How does a small protein grip a surface that is part grease and part charge? The site here, on a DUF4394 domain-containing protein from Alphaproteobacteria, sets hydrophobic strand residues beside an arginine and several polar loops. A binder has to cover the oily parts while satisfying the polar groups it takes away from water. Every structure and outcome below is a computational prediction, and none comes from an assay.

The target sequence: MAAQDPYSSNAPTADGPANRIFAVVPSDSLDLAFVTTGVFVGQGGDLAVQDRSSGEAVVFRNLADGTGLPIRVARVLATGTTAGQIVGMA

The starting binder, a nanobody: QVQLVESGGGLVQAGGSLRLSCAASRSVSGIVNMGWYRQAPGKQRELVADIDSDGDADYADSVKGRFTIARDNAKNTAYLQMNSLKPEDTAVYYCNAILLRRGFTVLWGQGTQVTVSS

Predicted starting complex, target first:
């Protein structure tokens, strides 16, 4: 299932305020409901995401508790993710 | 500590309906999102539906048109109406809530079994 991008049109831009706050459950097979504008990890660790252009895993290692990343991702991978308390913003 | 309590699961024949409820164990402010996820044996947990504090809902493609999520902000309760149930809807359904205080806290319920017989 492909993520919906709430900013697929030219306005408003992806760098505007988040419209949605939703839980992220990592999955190797399913996209998030929305392409994010940010990702928060409440419990630190590694965050593996699928790079949208290449399809390859990109891992943000050793994130601290309470880290917010201003990244656009459509899928957070179960393989490689050890961080928890993950919240998506779109 | 706030806990989420699910109810309403059970066994139902294909084509039938169930209504799930999820309530916070005590009154809280700051719940910015509530949702339902499901996990079938051998699969990873997946989103079914969620709803924000403004009442804006989102659904997995596999349940659109069949499931409806609703939220009662005064009771800190989410409901999932599941109609036209199919055997592939069989799973443990987990309630989820996101609290915004100094940061985000994600709460999960213990889950309720839904079994749809063919």
């Amino acid at each position: 299932m492909a993520a919906q991008d709430p900013y697929s049109s030219n306005a408003p831009t992806a760098d505007g305020p988040a419209n949605r706050i939703f839980a992220v459950v990592p999955s190797d097979s399913l996209d998030l409901a929305f392409v994010t504008t940010g990702v928060f990890v409440g419990q630190g660790g590694d965050l593996a995401v699928q790079d949208r252009s290449s399809g390859e895993a990109v891992v943000f290692r050793n994130l601290a508790d309470g880290t917010g990343l201003p990244i656009r991702v459509a899928r957070v991978l179960a393989t490689g993710t050890t961080a928890g308390q993950i919240v998506g913003m779109a | 500590q706030v806990q989420l309590v699910e109810s309403g699961g059970g066994l139902v024949q294909a084509g039938g309906s169930l209504r799930l409820s999820c309530a916070a164990s005590r009154s809280v402010s700051g719940i910015v999102n509530m949702g339902w996820y499901r996990q079938a044996p051998g699969k990873q947990r997946e989103l079914v539906a969620d709803i924000d504090s403004d009442g804006d809902a989102d659904y997995a493609d596999s349940v659109k048109g069949r499931f409806t999520i609703a939220r009662d902000n005064a009771k800190n309760t989410a409901y999932l109406q599941m109609n036209s149930l199919k055997p592939e809807d069989t799973a443990v359904y987990y309630c989820n809530a996101i609290l915004l205080r100094r940061g985000f806290t994600v709460l999960w319920g213990q889950g309720t079994q839904v079994t749809v017989s063919s």

Numbering runs sequentially along each chain, without an antibody scheme. Each round makes one or more replacements in the running best, which begins as this nanobody.

Problem: We change D to S at position 58 in CDR2, where the aspartate rests against the target's F34. Is the variant predicted to bind more tightly than the running best?

Solution: No, about as tightly, so the running best stands. The serine only grazes the target's R20 and F34, which suggests that the aspartate's contact contributes little.

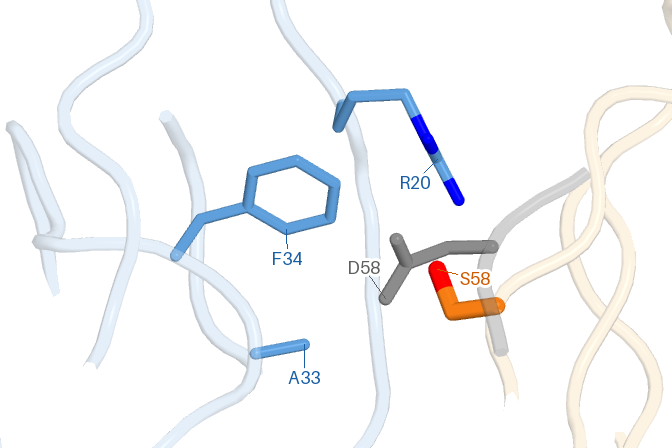
D to S at position 58 beside the target's R20, A33 and F34, with the old side chain gray, the new one orange and target residues blue. These views use one predicted model apiece and draw its polar contacts as dashes; the text follows the consensus of the predictions, so the two can differ.

Problem: We change V to L at position 32 in CDR1 and F to L at position 104 in CDR3. The valine touches the target's I21, while the phenylalanine lies against its I21, F40, V87 and M89. Does this pair compromise predicted binding?

Solution: Yes, and no reliable pose emerges. Leucine may cover that broad hydrophobic patch less well than a ring, but either replacement could be responsible.

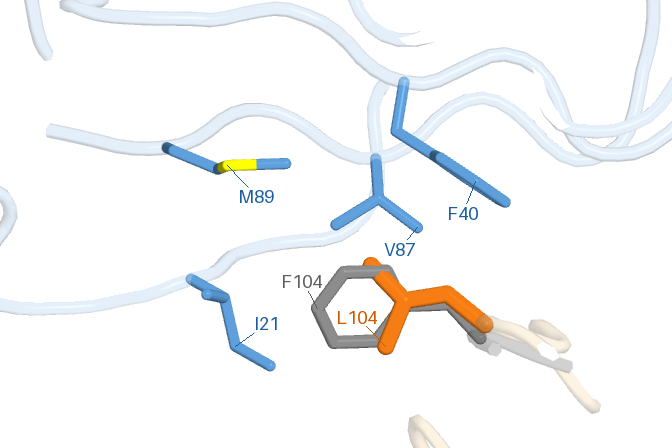
F to L at position 104, with the target's I21, F40, V87 and M89.

Problem: We change D to E at position 58 and I to V at position 98 in CDR3. The aspartate touches the target's F34, and the isoleucine meets its I21, F22, A23 and V87. Is this version a better predicted binder?

Solution: Yes, and both replacements enter the running best. E58 still meets F34, and V98 keeps F22, A23 and V87 while releasing I21. The binder's N33 now reaches the target's F22, and the backbone of its D56 hydrogen-bonds to the target's R20. A smaller residue at 98 may let the surfaces settle together, though neither replacement can claim the credit alone.

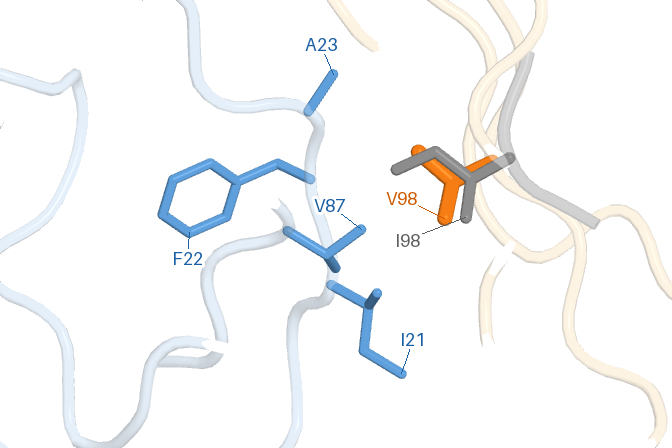
I to V at position 98, with the target's I21, F22, A23 and V87.

Problem: We change E to L at position 58 and V to T at position 98. The glutamate contacts the target's F34, and the valine its F22, A23 and V87. Would one anticipate weaker binding?

Solution: Yes, far weaker binding is predicted. L58 touches the target's A33 and F34, but T98 retains only V87. The binder's N33 loses both F22 and its hydrogen bond to the target's I21 backbone. Threonine resembles valine in shape, so its hydroxyl may be unwelcome in this oily spot, although the leucine could share the blame.

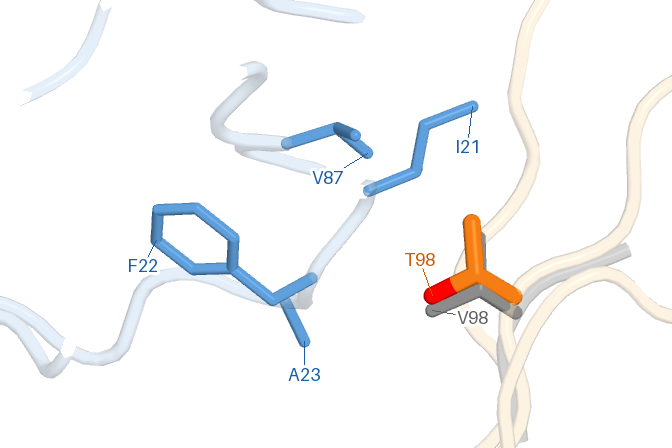
V to T at position 98, with the target's I21, F22, A23 and V87.

Problem: We change F to Y at position 104, whose ring covers the target's I21, F40, V87 and M89. Is binding expected to tighten?

Solution: No, it is predicted to be about as tight, and phenylalanine stays. Tyrosine meets the same residues, so the ring appears to do the work, with the hydroxyl merely tolerated.

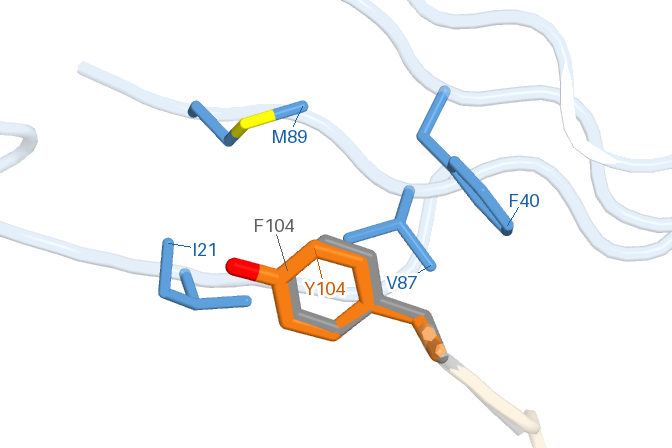
F to Y at position 104, against the target's I21, F40, V87 and M89.

Problem: We change D to T at position 50 in CDR2. The aspartate forms a salt bridge with the target's R20, and its backbone hydrogen-bonds to the same residue. Is predicted binding compromised?

Solution: Yes, it weakens. T50 makes no lasting target contact, and the binder's D56 also loses its bond to R20. A short, acidic side chain probably helps organize this part of the interface.

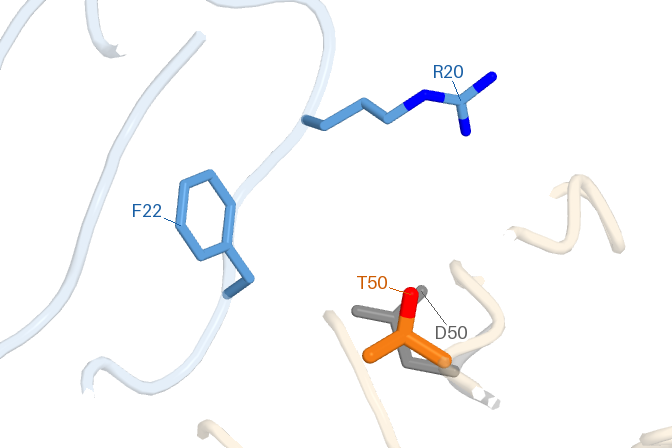
D to T at position 50, near the target's R20 and F22.

Problem: We change V to L at position 98, which sits against the target's F22, A23 and V87. Does that make a better predicted binder?

Solution: No, a poorer one. The nanobody adopts a different pose, with L98 against the target's A57 and L77. Leucine is longer and branches farther from the backbone, so it may not fit where valine does. Being hydrophobic is apparently not enough here.

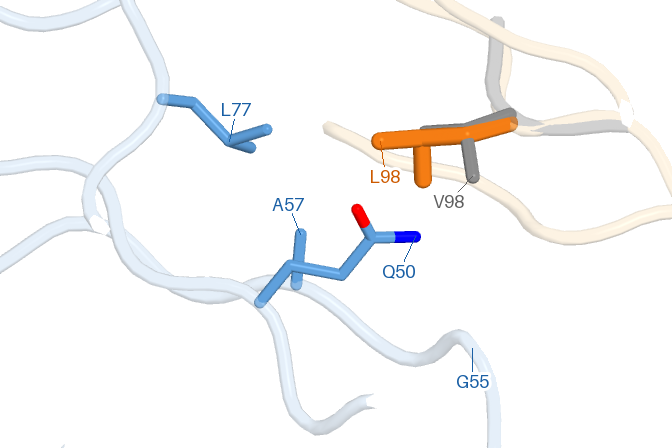
V to L at position 98, with the old binder laid onto the new pose near the target's Q50, G55, A57 and L77.

Problem: We change V to L at position 32 and A to F at position 57 in CDR2. The valine contacts the target's I21, and the alanine just brushes its R20. Should we anticipate weaker binding?

Solution: Yes, the predicted loss is large. L32 still meets I21, F57 hardly reaches R20, and the binder's L47 picks up the target's M1. These contacts do not explain the drop, and neither replacement is tested alone.

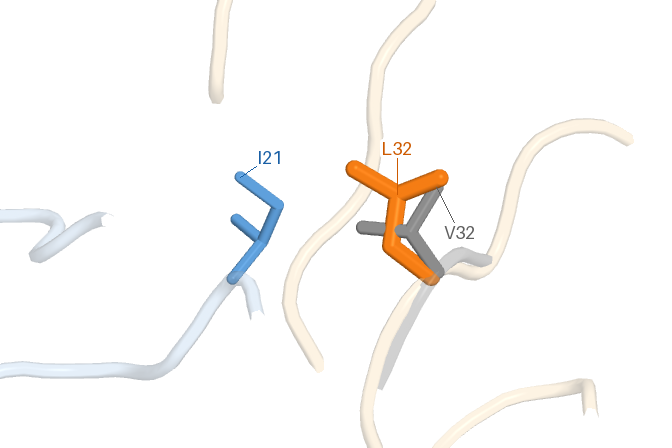
V to L at position 32, beside the target's I21.

Problem: We change F to T at position 104, the ring lying across the target's I21, F40, V87 and M89. Does the modelled variant bind more tightly?

Solution: No, less tightly. Threonine holds on to F40 alone. It is probably too small and too polar to cover the patch.

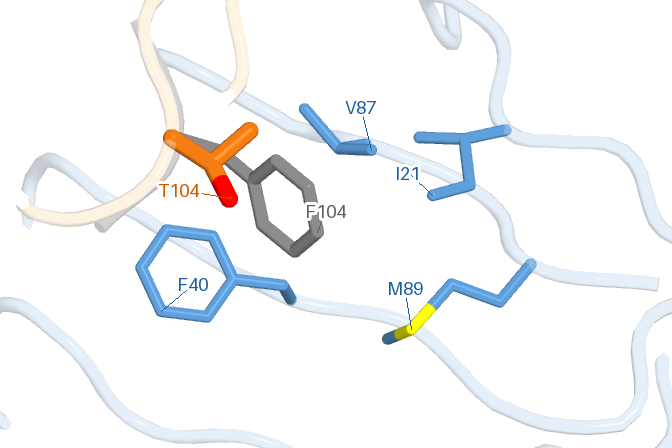
F to T at position 104, with the target's I21, F40, V87 and M89.

Problem: We change N to P at position 33 in CDR1 and D to N at position 56 in CDR2. N33 hydrogen-bonds to the target's I21 backbone and touches its I21 and F22, while D56 bonds through its own backbone to the target's R20. Do these replacements compromise predicted binding?

Solution: Yes, severely, and no dependable pose is found. Proline cannot donate a hydrogen bond and restricts the backbone, making it a plausible culprit, but its effect cannot be separated from the change at 56.

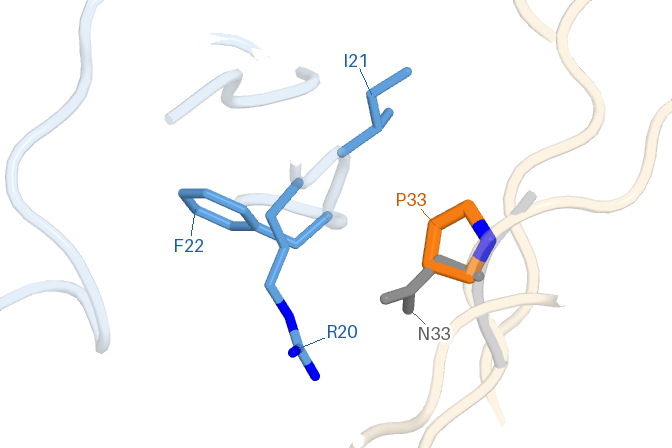
N to P at position 33, with the variant laid onto the earlier pose beside the target's R20, I21 and F22.

Problem: We change F to V at position 104, again in contact with the target's I21, F40, V87 and M89. Is this version expected to be the better binder?

Solution: No, it is predicted to be poorer. Valine keeps F40 and V87 but misses I21 and M89. The binder's V106 gains the target's A23, while its N33 loses the hydrogen bond to I21. Since tyrosine holds up and threonine and valine do not, the patch seems to need the breadth of a ring.

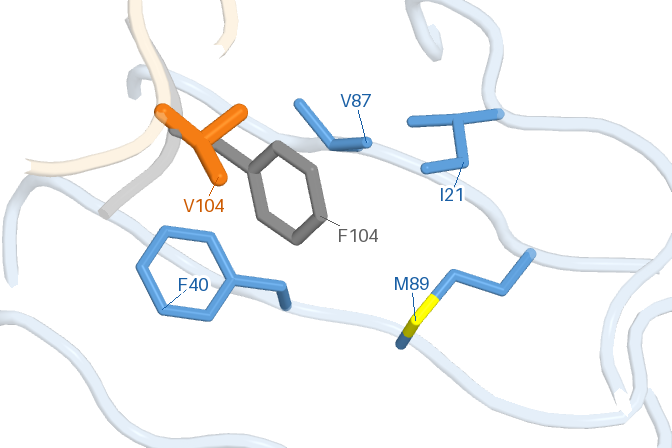
F to V at position 104, with the target's I21, F40, V87 and M89.

Problem: We change L to Q at position 100 in CDR3, where the leucine has no consistent contact with the target. Would one anticipate weaker binding?

Solution: No, better binding is predicted, and Q100 joins the running best. It only skims the target's I21, so the contacts offer little explanation. Perhaps a polar side chain is more comfortable at a position that the target leaves uncovered.

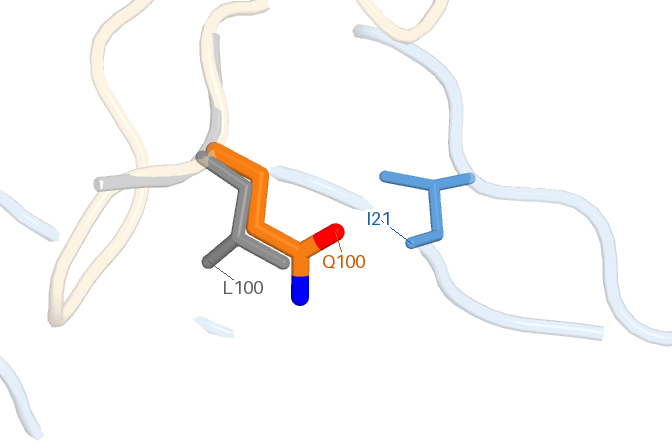
L to Q at position 100, near the target's I21.

Problem: We change D to L at position 50, currently in a salt bridge with the target's R20. Is the variant predicted to bind more tightly?

Solution: No, less tightly. L50 nestles against the target's F22 and F34, and the binder's L47 and V106 gain its A33 and A23 respectively. However, the salt bridge disappears, along with the bond from the binder's D56 to R20. The added hydrophobic contact apparently cannot make up for what aspartate provides.

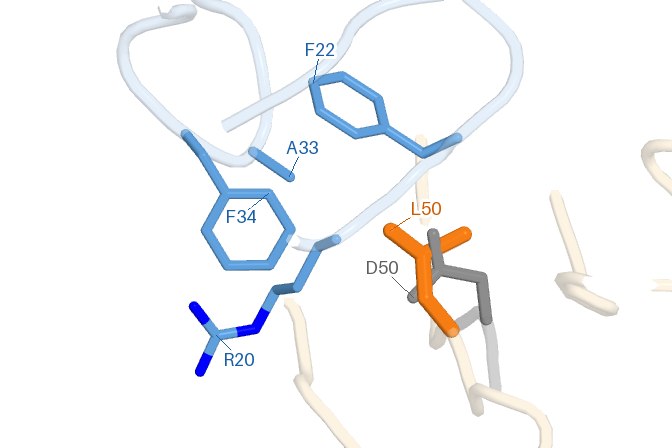
D to L at position 50, among the target's R20, F22, A33 and F34.

Problem: We change D to R at position 56, whose backbone hydrogen-bonds to the target's R20. Does reversing the charge compromise predicted binding?

Solution: It doesn't; it strengthens it, and R56 enters the running best. The new arginine hydrogen-bonds to the target's N19 backbone and lies against R20 despite their like charges. The binder's E58 now forms a salt bridge with R20, while D50 gives up its own. Its Y37 also loses a hydrogen bond to the target's A23, and V98 lets go of F22. Arginines can stack when nearby acids offset their charge, which may be why this rearrangement pays.

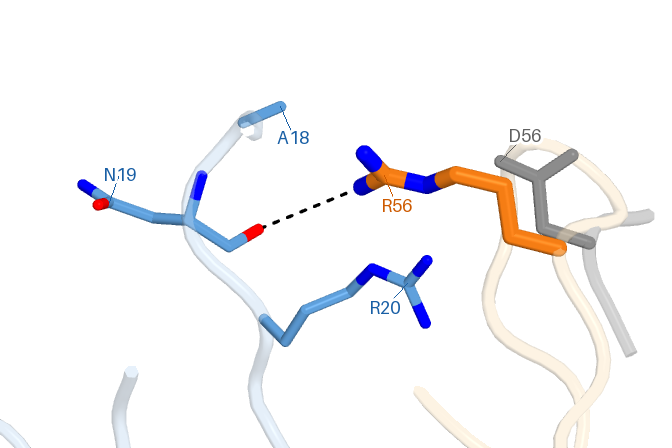
D to R at position 56, with the target's A18, N19 and R20.

Problem: We change V to K at position 106 in CDR3. The valine rests on the target's Q85 and hydrogen-bonds to it through the backbone. Is this version a better predicted binder?

Solution: No, it is far poorer, with no trustworthy pose. Lysine could in principle make the same backbone bond, so the trouble is probably its long, charged side chain in a place suited to a compact, nonpolar one.

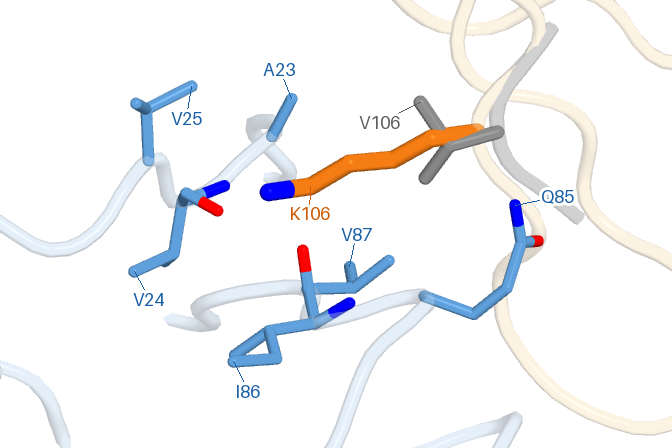
V to K at position 106, with the variant laid onto the earlier pose near the target's A23, V25, Q85 and V87.

Problem: We change D to E at position 50, which now makes only glancing contact with the target's F22. Should we anticipate weaker binding?

Solution: Yes, much weaker binding is predicted, and no convincing pose forms. The aspartate's slight contact does not account for this. Glutamate keeps the charge, yet it fares badly, as threonine and leucine do, so the position seems to need aspartate's particular length as well as its acidity.

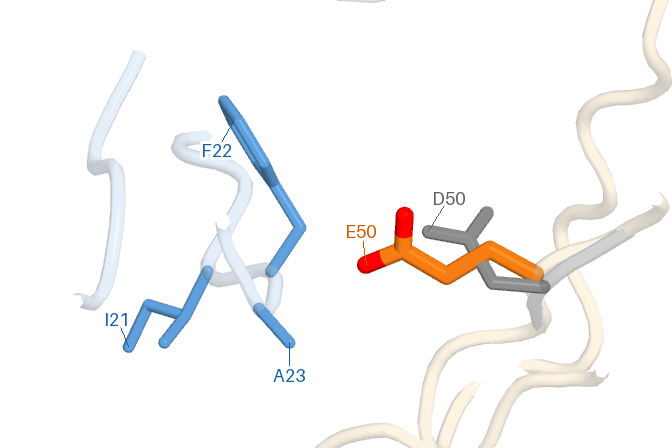
D to E at position 50, with the variant laid onto the earlier pose near the target's I21, F22 and A23.

The best design overall carries D to R at position 56, D to E at position 58, I to V at position 98 and L to Q at position 100. It is predicted to bind far better than the starting nanobody, and its interface is modelled with confidence.

Its sequence: QVQLVESGGGLVQAGGSLRLSCAASRSVSGIVNMGWYRQAPGKQRELVADIDSDGRAEYADSVKGRFTIARDNAKNTAYLQMNSLKPEDTAVYYCNAVLQRRGFTVLWGQGTQVTVSS

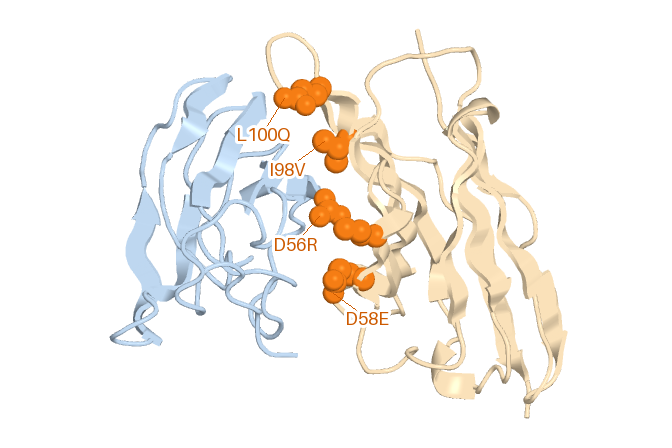
The whole final complex, with the target pale blue, the binder pale orange and the side chains that differ from the start as orange spheres.

So what does this target want? On its hydrophobic strands, the predictions favor a close match in shape. The binder needs an aromatic ring, F or Y, at 104 to span the target's I21, F40, V87 and M89, and it does well with a compact valine at 98 against A23 and V87. The binder's V32 and N33 hold the target's I21 and F22, V106 holds Q85, and the framework residues Y37, W108 and Q44 meet V25 and D28.

Around the target's R20, the predictions favor a polar network: the binder's D52 and E58 supply salt bridges, and R56 lies alongside while reaching the N19 backbone. They also favor keeping aspartate at 50, even with little direct contact, and glutamine over leucine at 100.

They argue against small side chains at 104, leucine at 98, lysine at 106, and threonine, leucine or glutamate at 50. Leucine at 32 or 58, proline at 33, asparagine at 56, phenylalanine at 57 and threonine at 98 deserve caution too, though each appears only alongside another replacement.